The target was the small subunit of a bacterial 3-isopropylmalate dehydratase.

Target sequence: MAGRAWKFGNDVDTDAIIPGRFLTNWNKHPERLKDFCFADARPEFAAGVRPGDVVVAGRNFGCGSSREGAPVAIRMTGVAVVIASSFARIFFRNAINVGLLPLESPEAAQDIRDGDLLEIDAVKGEIRNLTGGRAYAFKPLPAFLQEMLAGGGLARYVQRRLGITDC

Starting minibinder: DSDKDLVLALRIKKGRLFLVMYVRKKKTKEKLSELVIEIEREDAEEAVEIFKNTVEKIAEKNGMEFIFKIEEEN

Co-folded model of the target and the binder:
Amino acid sequence: MAGRAWKFGNDVDTDAIIPGRFLTNWNKHPERLKDFCFADARPEFAAGVRPGDVVVAGRNFGCGSSREGAPVAIRMTGVAVVIASSFARIFFRNAINVGLLPLESPEAAQDIRDGDLLEIDAVKGEIRNLTGGRAYAFKPLPAFLQEMLAGGGLARYVQRRLGITDC
Amino acid sequence: DSDKDLVLALRIKKGRLFLVMYVRKKKTKEKLSELVIEIEREDAEEAVEIFKNTVEKIAEKNGMEFIFKIEEEN
């Protein structure tokens, strides 16, 4: 299924993804973060984003302070994939925990334009740019992780399998 | 609650690699639940890094001690 690309630049930090003023008690109602995702950096994002759309960015996406709410905010908008040249290490791991798939592809991140229609084959490791008529490769996560992410993230999968109840 | 440990282990058995996760009682070491996933050698470093982050956060959220270890079985 094709989704629209929302293109950002380099060094998009966690404050740009979800401004700190919206994080008070966010754990109680995490779904509300979707309304404020990129509120300062790209105000039209929250109202315009649709399920299946893709965030595309340059290097070091998710840098800055560790904010577990940042990947949650993106995921709650219905975005399941972020394509970037590189990710801040902490953001990468937090995204996996909540079922937001981080795809590292410098070629794709550089070439994709804002608004391009993309199809992503996470198993094959291919991003198709339907607007530009090009395809890009990325190294897929190991297959066992991809199946676990489909159920709402790695953290939920492990908790469920080990019988650890949510608080 | 510190009466339980959450363990992540990399198990090596006859050349095969497994990620093993389990909850156990801290005092008796009795395993209460277990999840075992076979992994490929080329995936091992990345898988350990990812799961270590996840399991450590689950342990912290639930008041359990996180333990990482390597197990060999011949």

Every structure and outcome we will discuss came from computer prediction, and none was measured in the lab.

## Step 1: N62Q

We begin on the binder's helix with N62Q, which left predicted binding about the same. Asn62 had rested against the target's Ile164. The longer glutamine kept that contact and reached a hydrogen bond to the backbone of neighboring Thr165. Elsewhere, binder Lys61 gained a salt bridge to target Asp166, while binder Ile58 lost touch with Ile164. The trade brought no clear benefit, so the starting design stayed.

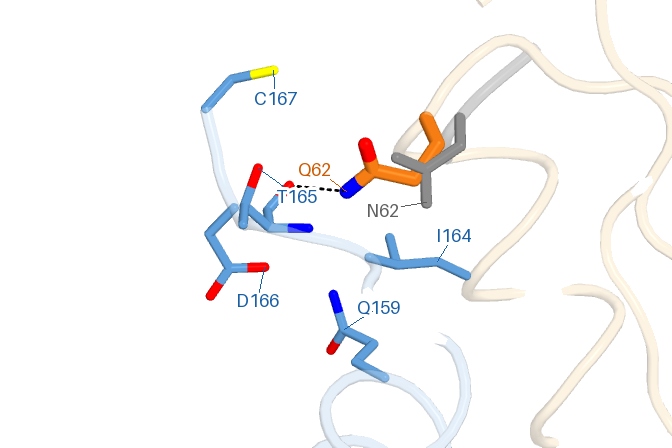
N62Q beside target Ile164, Thr165 and Asp166, with the old side chain in gray, the new one in orange and the target's residues in blue. Each close-up shows one of several predicted models, with close polar atoms joined by dashes; the text follows the consensus of the predictions, so the two can differ.

## Step 2: F51W

With F51W, in the middle of the helix, computed binding went down. Phe51 had sat among the target's hydrophobic Phe144, Leu145, Met148 and Leu154. Tryptophan reached Tyr157 and Val158 on the target but gave up Leu145, and the binder's Met21, Ile37 and Asp43 all lost contacts. The larger ring may have disturbed the fit around it. Phenylalanine was retained.

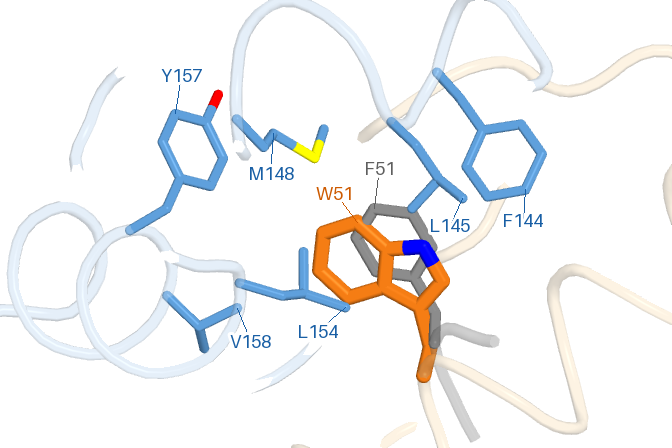
F51W among target Phe144, Leu145, Met148, Leu154, Tyr157 and Val158.

## Step 3: E46Q

E46Q removed a negative charge early in the helix and made little difference to predicted binding. Glu46 had only grazed the target's loop residues Leu141 and Pro142. Glutamine, similar in size and still polar, did the same and also brushed target Phe92. Neither side chain really engaged this nonpolar surface, and the change was set aside.

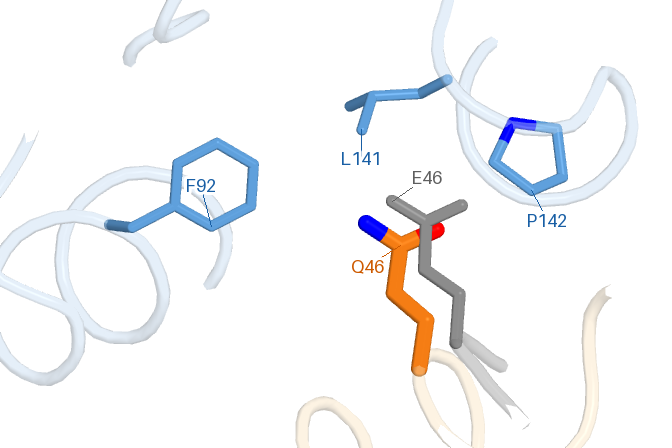
E46Q near target Phe92, Leu141 and Pro142.

## Step 4: N53F

Next came N53F, also on the helix, and predicted binding was stronger. Asn53 had leaned only on the target's Arg93, whereas phenylalanine spread across Ile90, Arg93, Asn94 and Asn97. Binder Ala47 also came into contact with target Phe144.

Why would such a polar patch suit a phenyl ring? Arginine and asparagine have flat groups and methylene carbons that a ring can lie against, so broader coverage is a plausible reason. This became the best design so far.

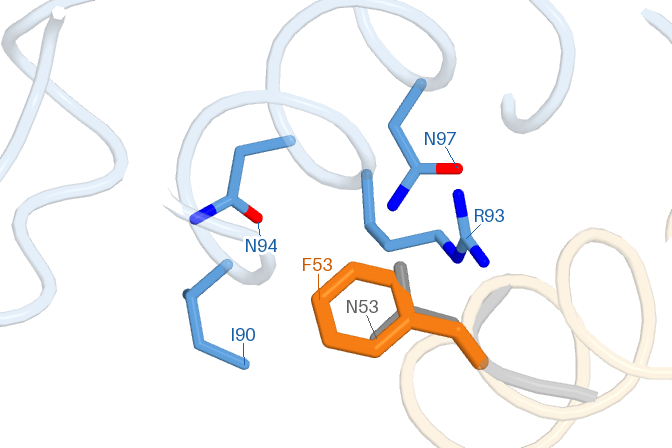
N53F with target Ile90, Arg93, Asn94 and Asn97.

## Step 5: M21L

With Phe53 now in place, M21L on the binder's second strand left computed binding essentially level. Methionine had touched the target's Val158, and so did leucine. Either hydrophobic shape, flexible or branched, seemed adequate here, and Met21 stayed.

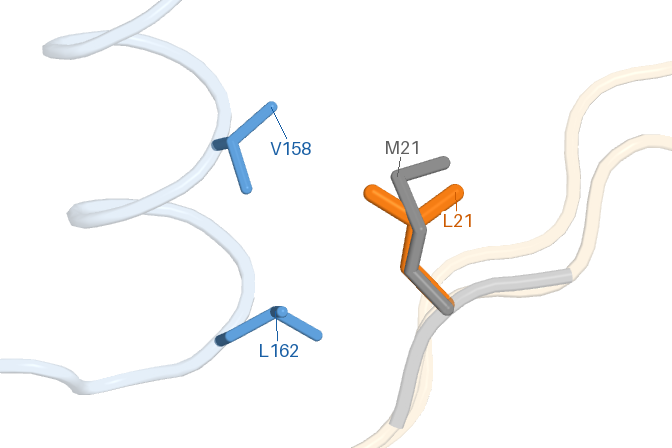
M21L beside target Val158 and Leu162.

## Step 6: T54S

Back on the helix, predicted binding hardly moved with T54S. Thr54 had hydrogen-bonded to the target's Asn97 while nestling against that residue, Leu154 and Ala155. Serine preserved the hydrogen bond and the Leu154 contact but lost the rest, and binder Phe53 came away from Asn97. Threonine's methyl group appeared dispensable, though the change was not kept.

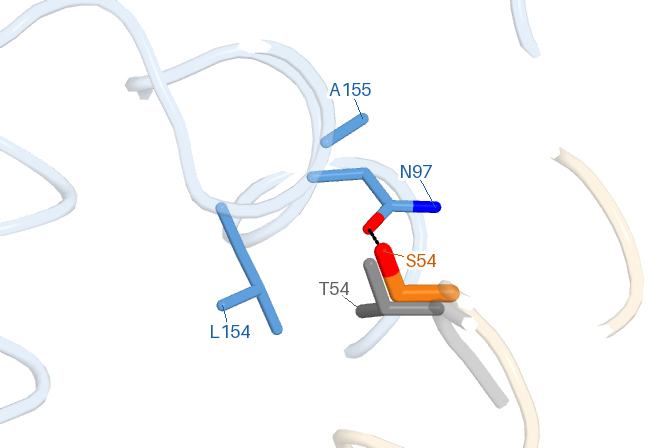
T54S with target Asn97, Leu154 and Ala155.

## Step 7: L6V

L6V shortened a side chain on the first strand, with no appreciable effect on computed binding. Leu6 had reached the target's Ile164, while valine merely skimmed its Leu162. Binder Phe51 picked up a contact with target Val158. The reach of position 6 apparently mattered little, and the best design so far kept its leucine.

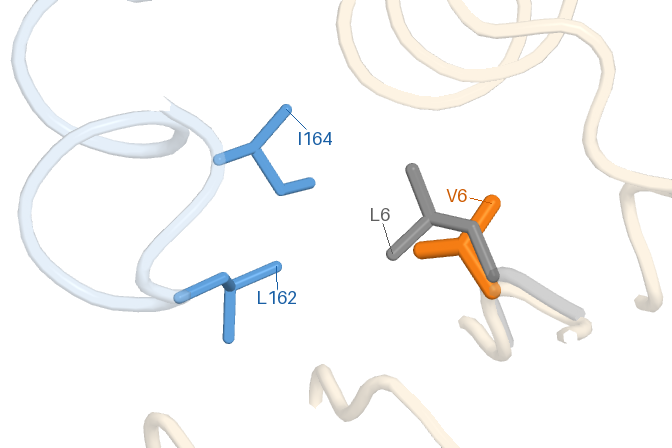
L6V near target Leu162 and Ile164.

## Step 8: I50P

I50P put a proline into the helix, and predicted binding was weaker. Ile50 had lain against the target's Ile96 and Leu145; proline left both and made only a glancing contact with Leu154. The binder's Ile37 and Ile58 lost contacts too, and gains elsewhere, including a salt bridge from binder Glu46 to target Lys139, did not compensate.

Proline lacks the amide hydrogen that a helix uses, so backbone strain may have added to the lost packing. The change was dropped.

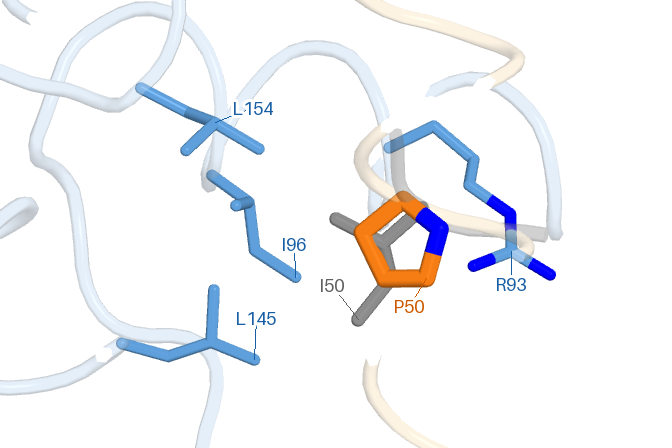
I50P among target Arg93, Ile96, Leu145 and Leu154.

## Step 9: F53Y

Adding a hydroxyl through F53Y kept computed binding about where it was. Like phenylalanine, tyrosine covered the target's Ile90, Arg93 and Asn94. It added a hydrogen bond to Asn94 but no longer lay against Asn97, and binder Ala47 parted from target Phe144. The shared ring was probably what counted. Phe53 remained.

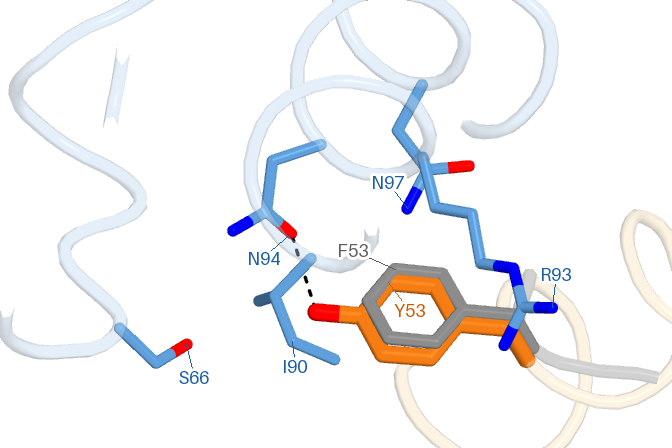
F53Y with target Ile90, Arg93, Asn94 and Asn97.

## Step 10: F51W

F51W came up again, now in the design carrying Phe53, and predicted binding was far weaker. Once more, tryptophan exchanged the target's Leu145 for Tyr157 and Val158. This time both Ile37 and Ile39 of the binder lost target Phe144.

Notice that Ile37 lost this contact in both attempts, which suggests that the bulkier ring fitted only at its neighbors' expense. Phe51 stayed.

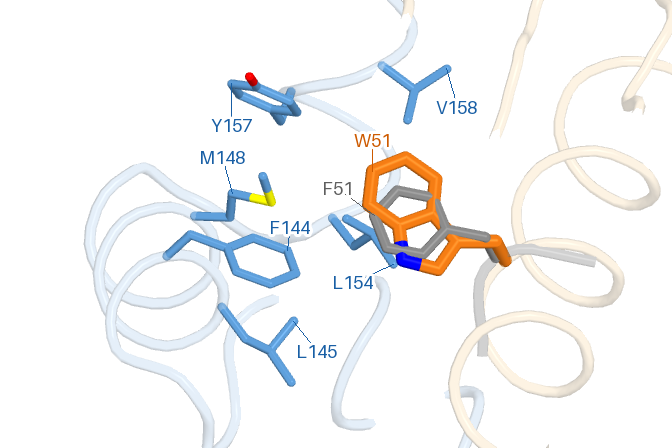
F51W surrounded by target Phe144, Leu145, Met148, Leu154, Tyr157 and Val158.

## Step 11: V23A

Computed binding held roughly steady when V23A trimmed a side chain on the second strand. Val23 had met the target's Leu162 and Ile164, whereas alanine found no lasting partner. Binder Ser33 also lost its hydrogen bond to the Leu162 backbone, and binder Ala47 its contact with target Phe144. As with position 6, packing near the target's tail seemed forgiving. Valine was retained.

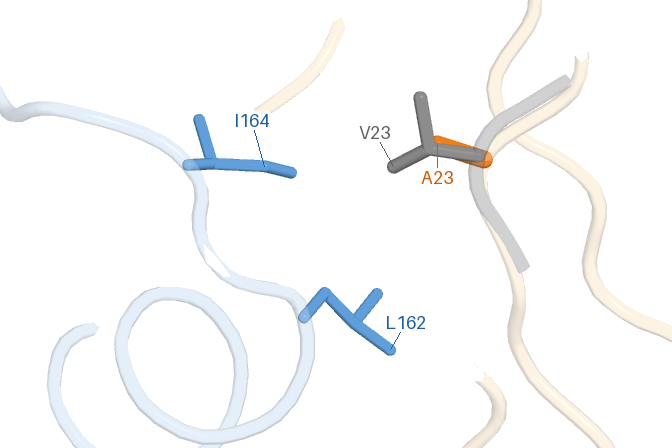
V23A beside target Leu162 and Ile164.

## Step 12: T54D

T54D placed an acid on the helix, and computed binding went down sharply. Aspartate kept threonine's hydrogen bond to the target's Asn97 and its contact with Leu154, but no longer pressed against Asn97 or Ala155. Binder Phe51 lost target Leu145, and binder Phe53 lost target Ile90 and Asn97.

Recall that serine had the same direct contacts and was tolerated. The likely problem was therefore the charge, which is costly to shield from water beside a leucine. The change was discarded.

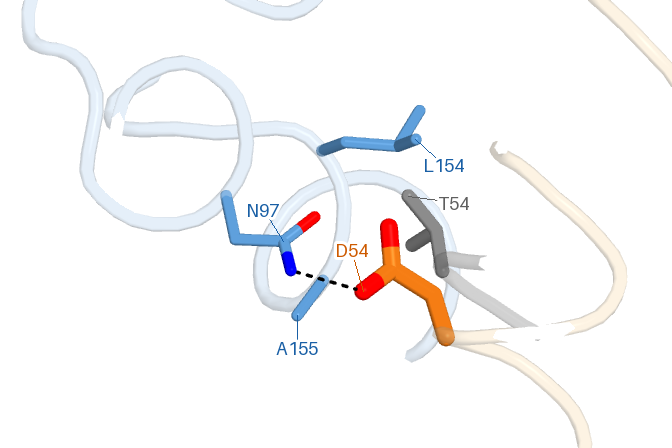
T54D next to target Asn97, Leu154 and Ala155.

## Step 13: E46F

E46F brought an aromatic ring to the early part of the helix, and computed binding went up. Where glutamate had hovered at the edge of the target's Leu141 and Pro142, phenylalanine settled against both, along with Phe92 and Leu145. Nearby contacts shifted: the binder's Ile50 and Phe51 left Leu145 and gained target Phe92 and Val158, respectively, while binder Phe53 left target Ile90.

Since removing the charge with glutamine had done little earlier, the gain probably came from covering this hydrophobic patch. Phe46 joined Phe53 in the best design so far.

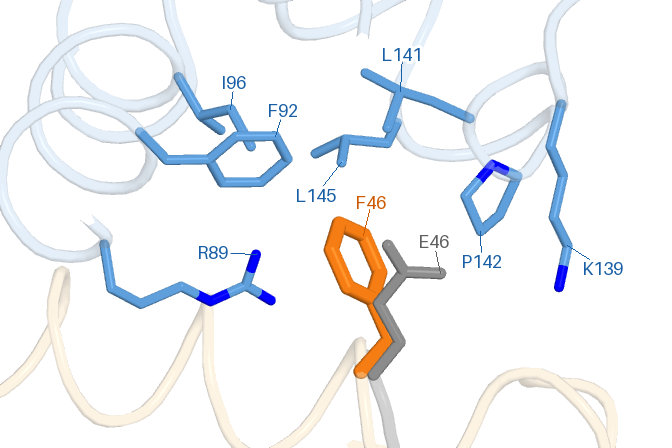
E46F among target Phe92, Leu141, Pro142 and Leu145.

## Step 14: I50L

On that background, I50L gave much the same predicted binding. Isoleucine had touched the target's Phe92 and Ile96; leucine kept Ile96 and traded Phe92 for Arg93, Leu145 and Leu154. Among other shifts, binder Glu49 lost its salt bridge to target Arg89, and binder Phe46 lost target Leu141. Unlike proline, leucine suits a helix, which may explain the tolerance. Ile50 stayed.

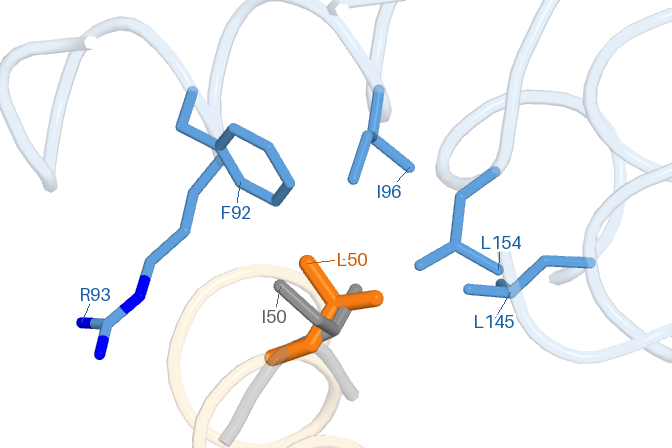
I50L with target Phe92, Arg93, Ile96, Leu145 and Leu154.

## Step 15: I39V

In the loop before the binder's helix, I39V was close to neutral for computed binding. Both side chains rested on the target's Phe144, and no other contacts changed. Valine seemed long enough for the job but offered no advantage, so it was not carried forward.

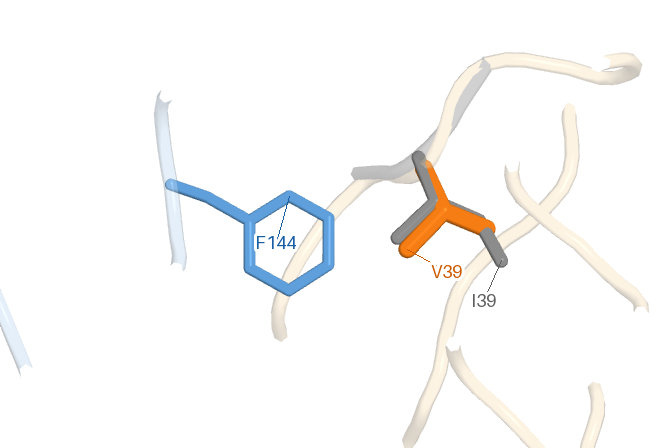
I39V beside target Phe144.

## Step 16: L35V

Predicted binding was largely unchanged by L35V on the third strand. Leu35 had spanned the target's Tyr157, Val158, Arg161 and Leu162, while valine reached only Arg161 and Leu162. Binder Ile37 picked up Tyr157 and binder Ile50 gained target Leu154, perhaps offsetting the loss. Leucine remained in place.

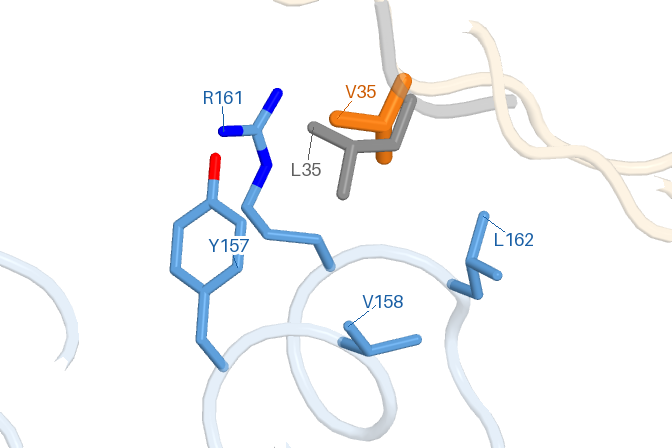
L35V with target Tyr157, Val158, Arg161 and Leu162.

## Step 17: F53D

F53D replaced a ring on the helix with a short acid, making predicted binding weaker. Phe53 had covered the target's Arg93, Asn94 and Asn97. Aspartate engaged only Arg93, although it formed a salt bridge there. Other contacts rearranged, with binder Lys61 switching from target Glu68 to Asp166. The charge pair apparently could not replace the broad surface of phenylalanine or tyrosine, and the change was rejected.

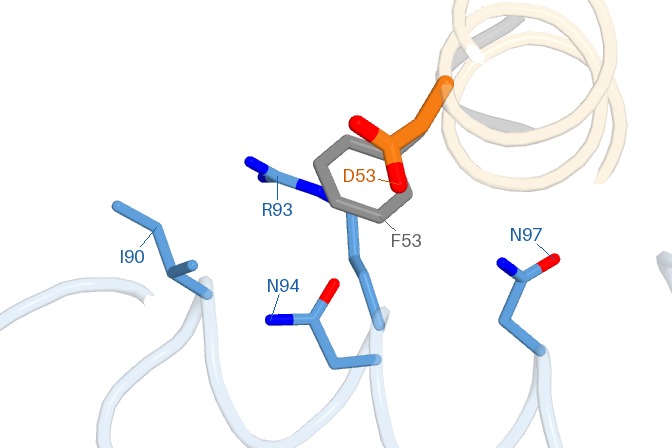
F53D near target Ile90, Arg93, Asn94 and Asn97.

## The final design

The best design overall carried E46F+N53F, and its predicted binding was far stronger than that of the starting design, with a confidently modelled interface.

Final sequence: DSDKDLVLALRIKKGRLFLVMYVRKKKTKEKLSELVIEIEREDAEFAVEIFKFTVEKIAEKNGMEFIFKIEEEN

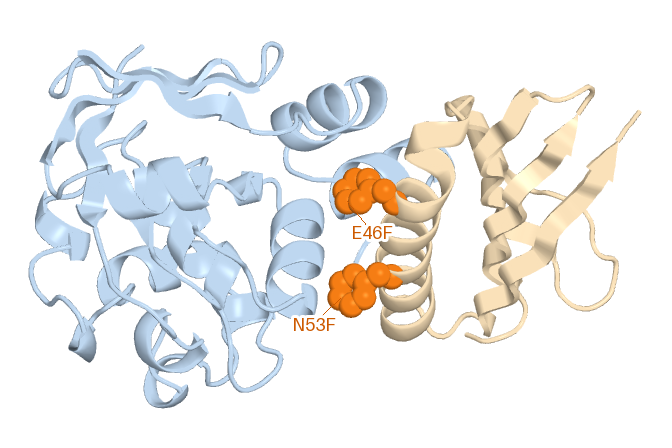
The final complex, with the target in pale blue, the binder in pale orange and the side chains changed by E46F+N53F as orange spheres.

So what did this target want? The predictions favored aromatic rings along the binder's helix: phenylalanine at 46 for the target's Phe92, Leu141, Pro142 and Leu145, and phenylalanine or tyrosine at 53 for the surface around its Arg93. Position 51 suited phenylalanine, against target Phe144, Met148 and Leu154. Position 50 accepted isoleucine or leucine, and 54 took a small, neutral hydroxyl side chain that hydrogen-bonded to target Asn97.

Outside the helix, binder positions 6, 21, 23, 35 and 39 each tolerated a similar or smaller hydrophobic residue, at least when changed singly. The predictions argued against tryptophan at 51, proline at 50, and aspartate at 53 or 54. New hydrogen bonds and salt bridges were no guarantee of progress; predicted binding grew stronger where a ring replaced a polar side chain that had left nearby target surface uncovered.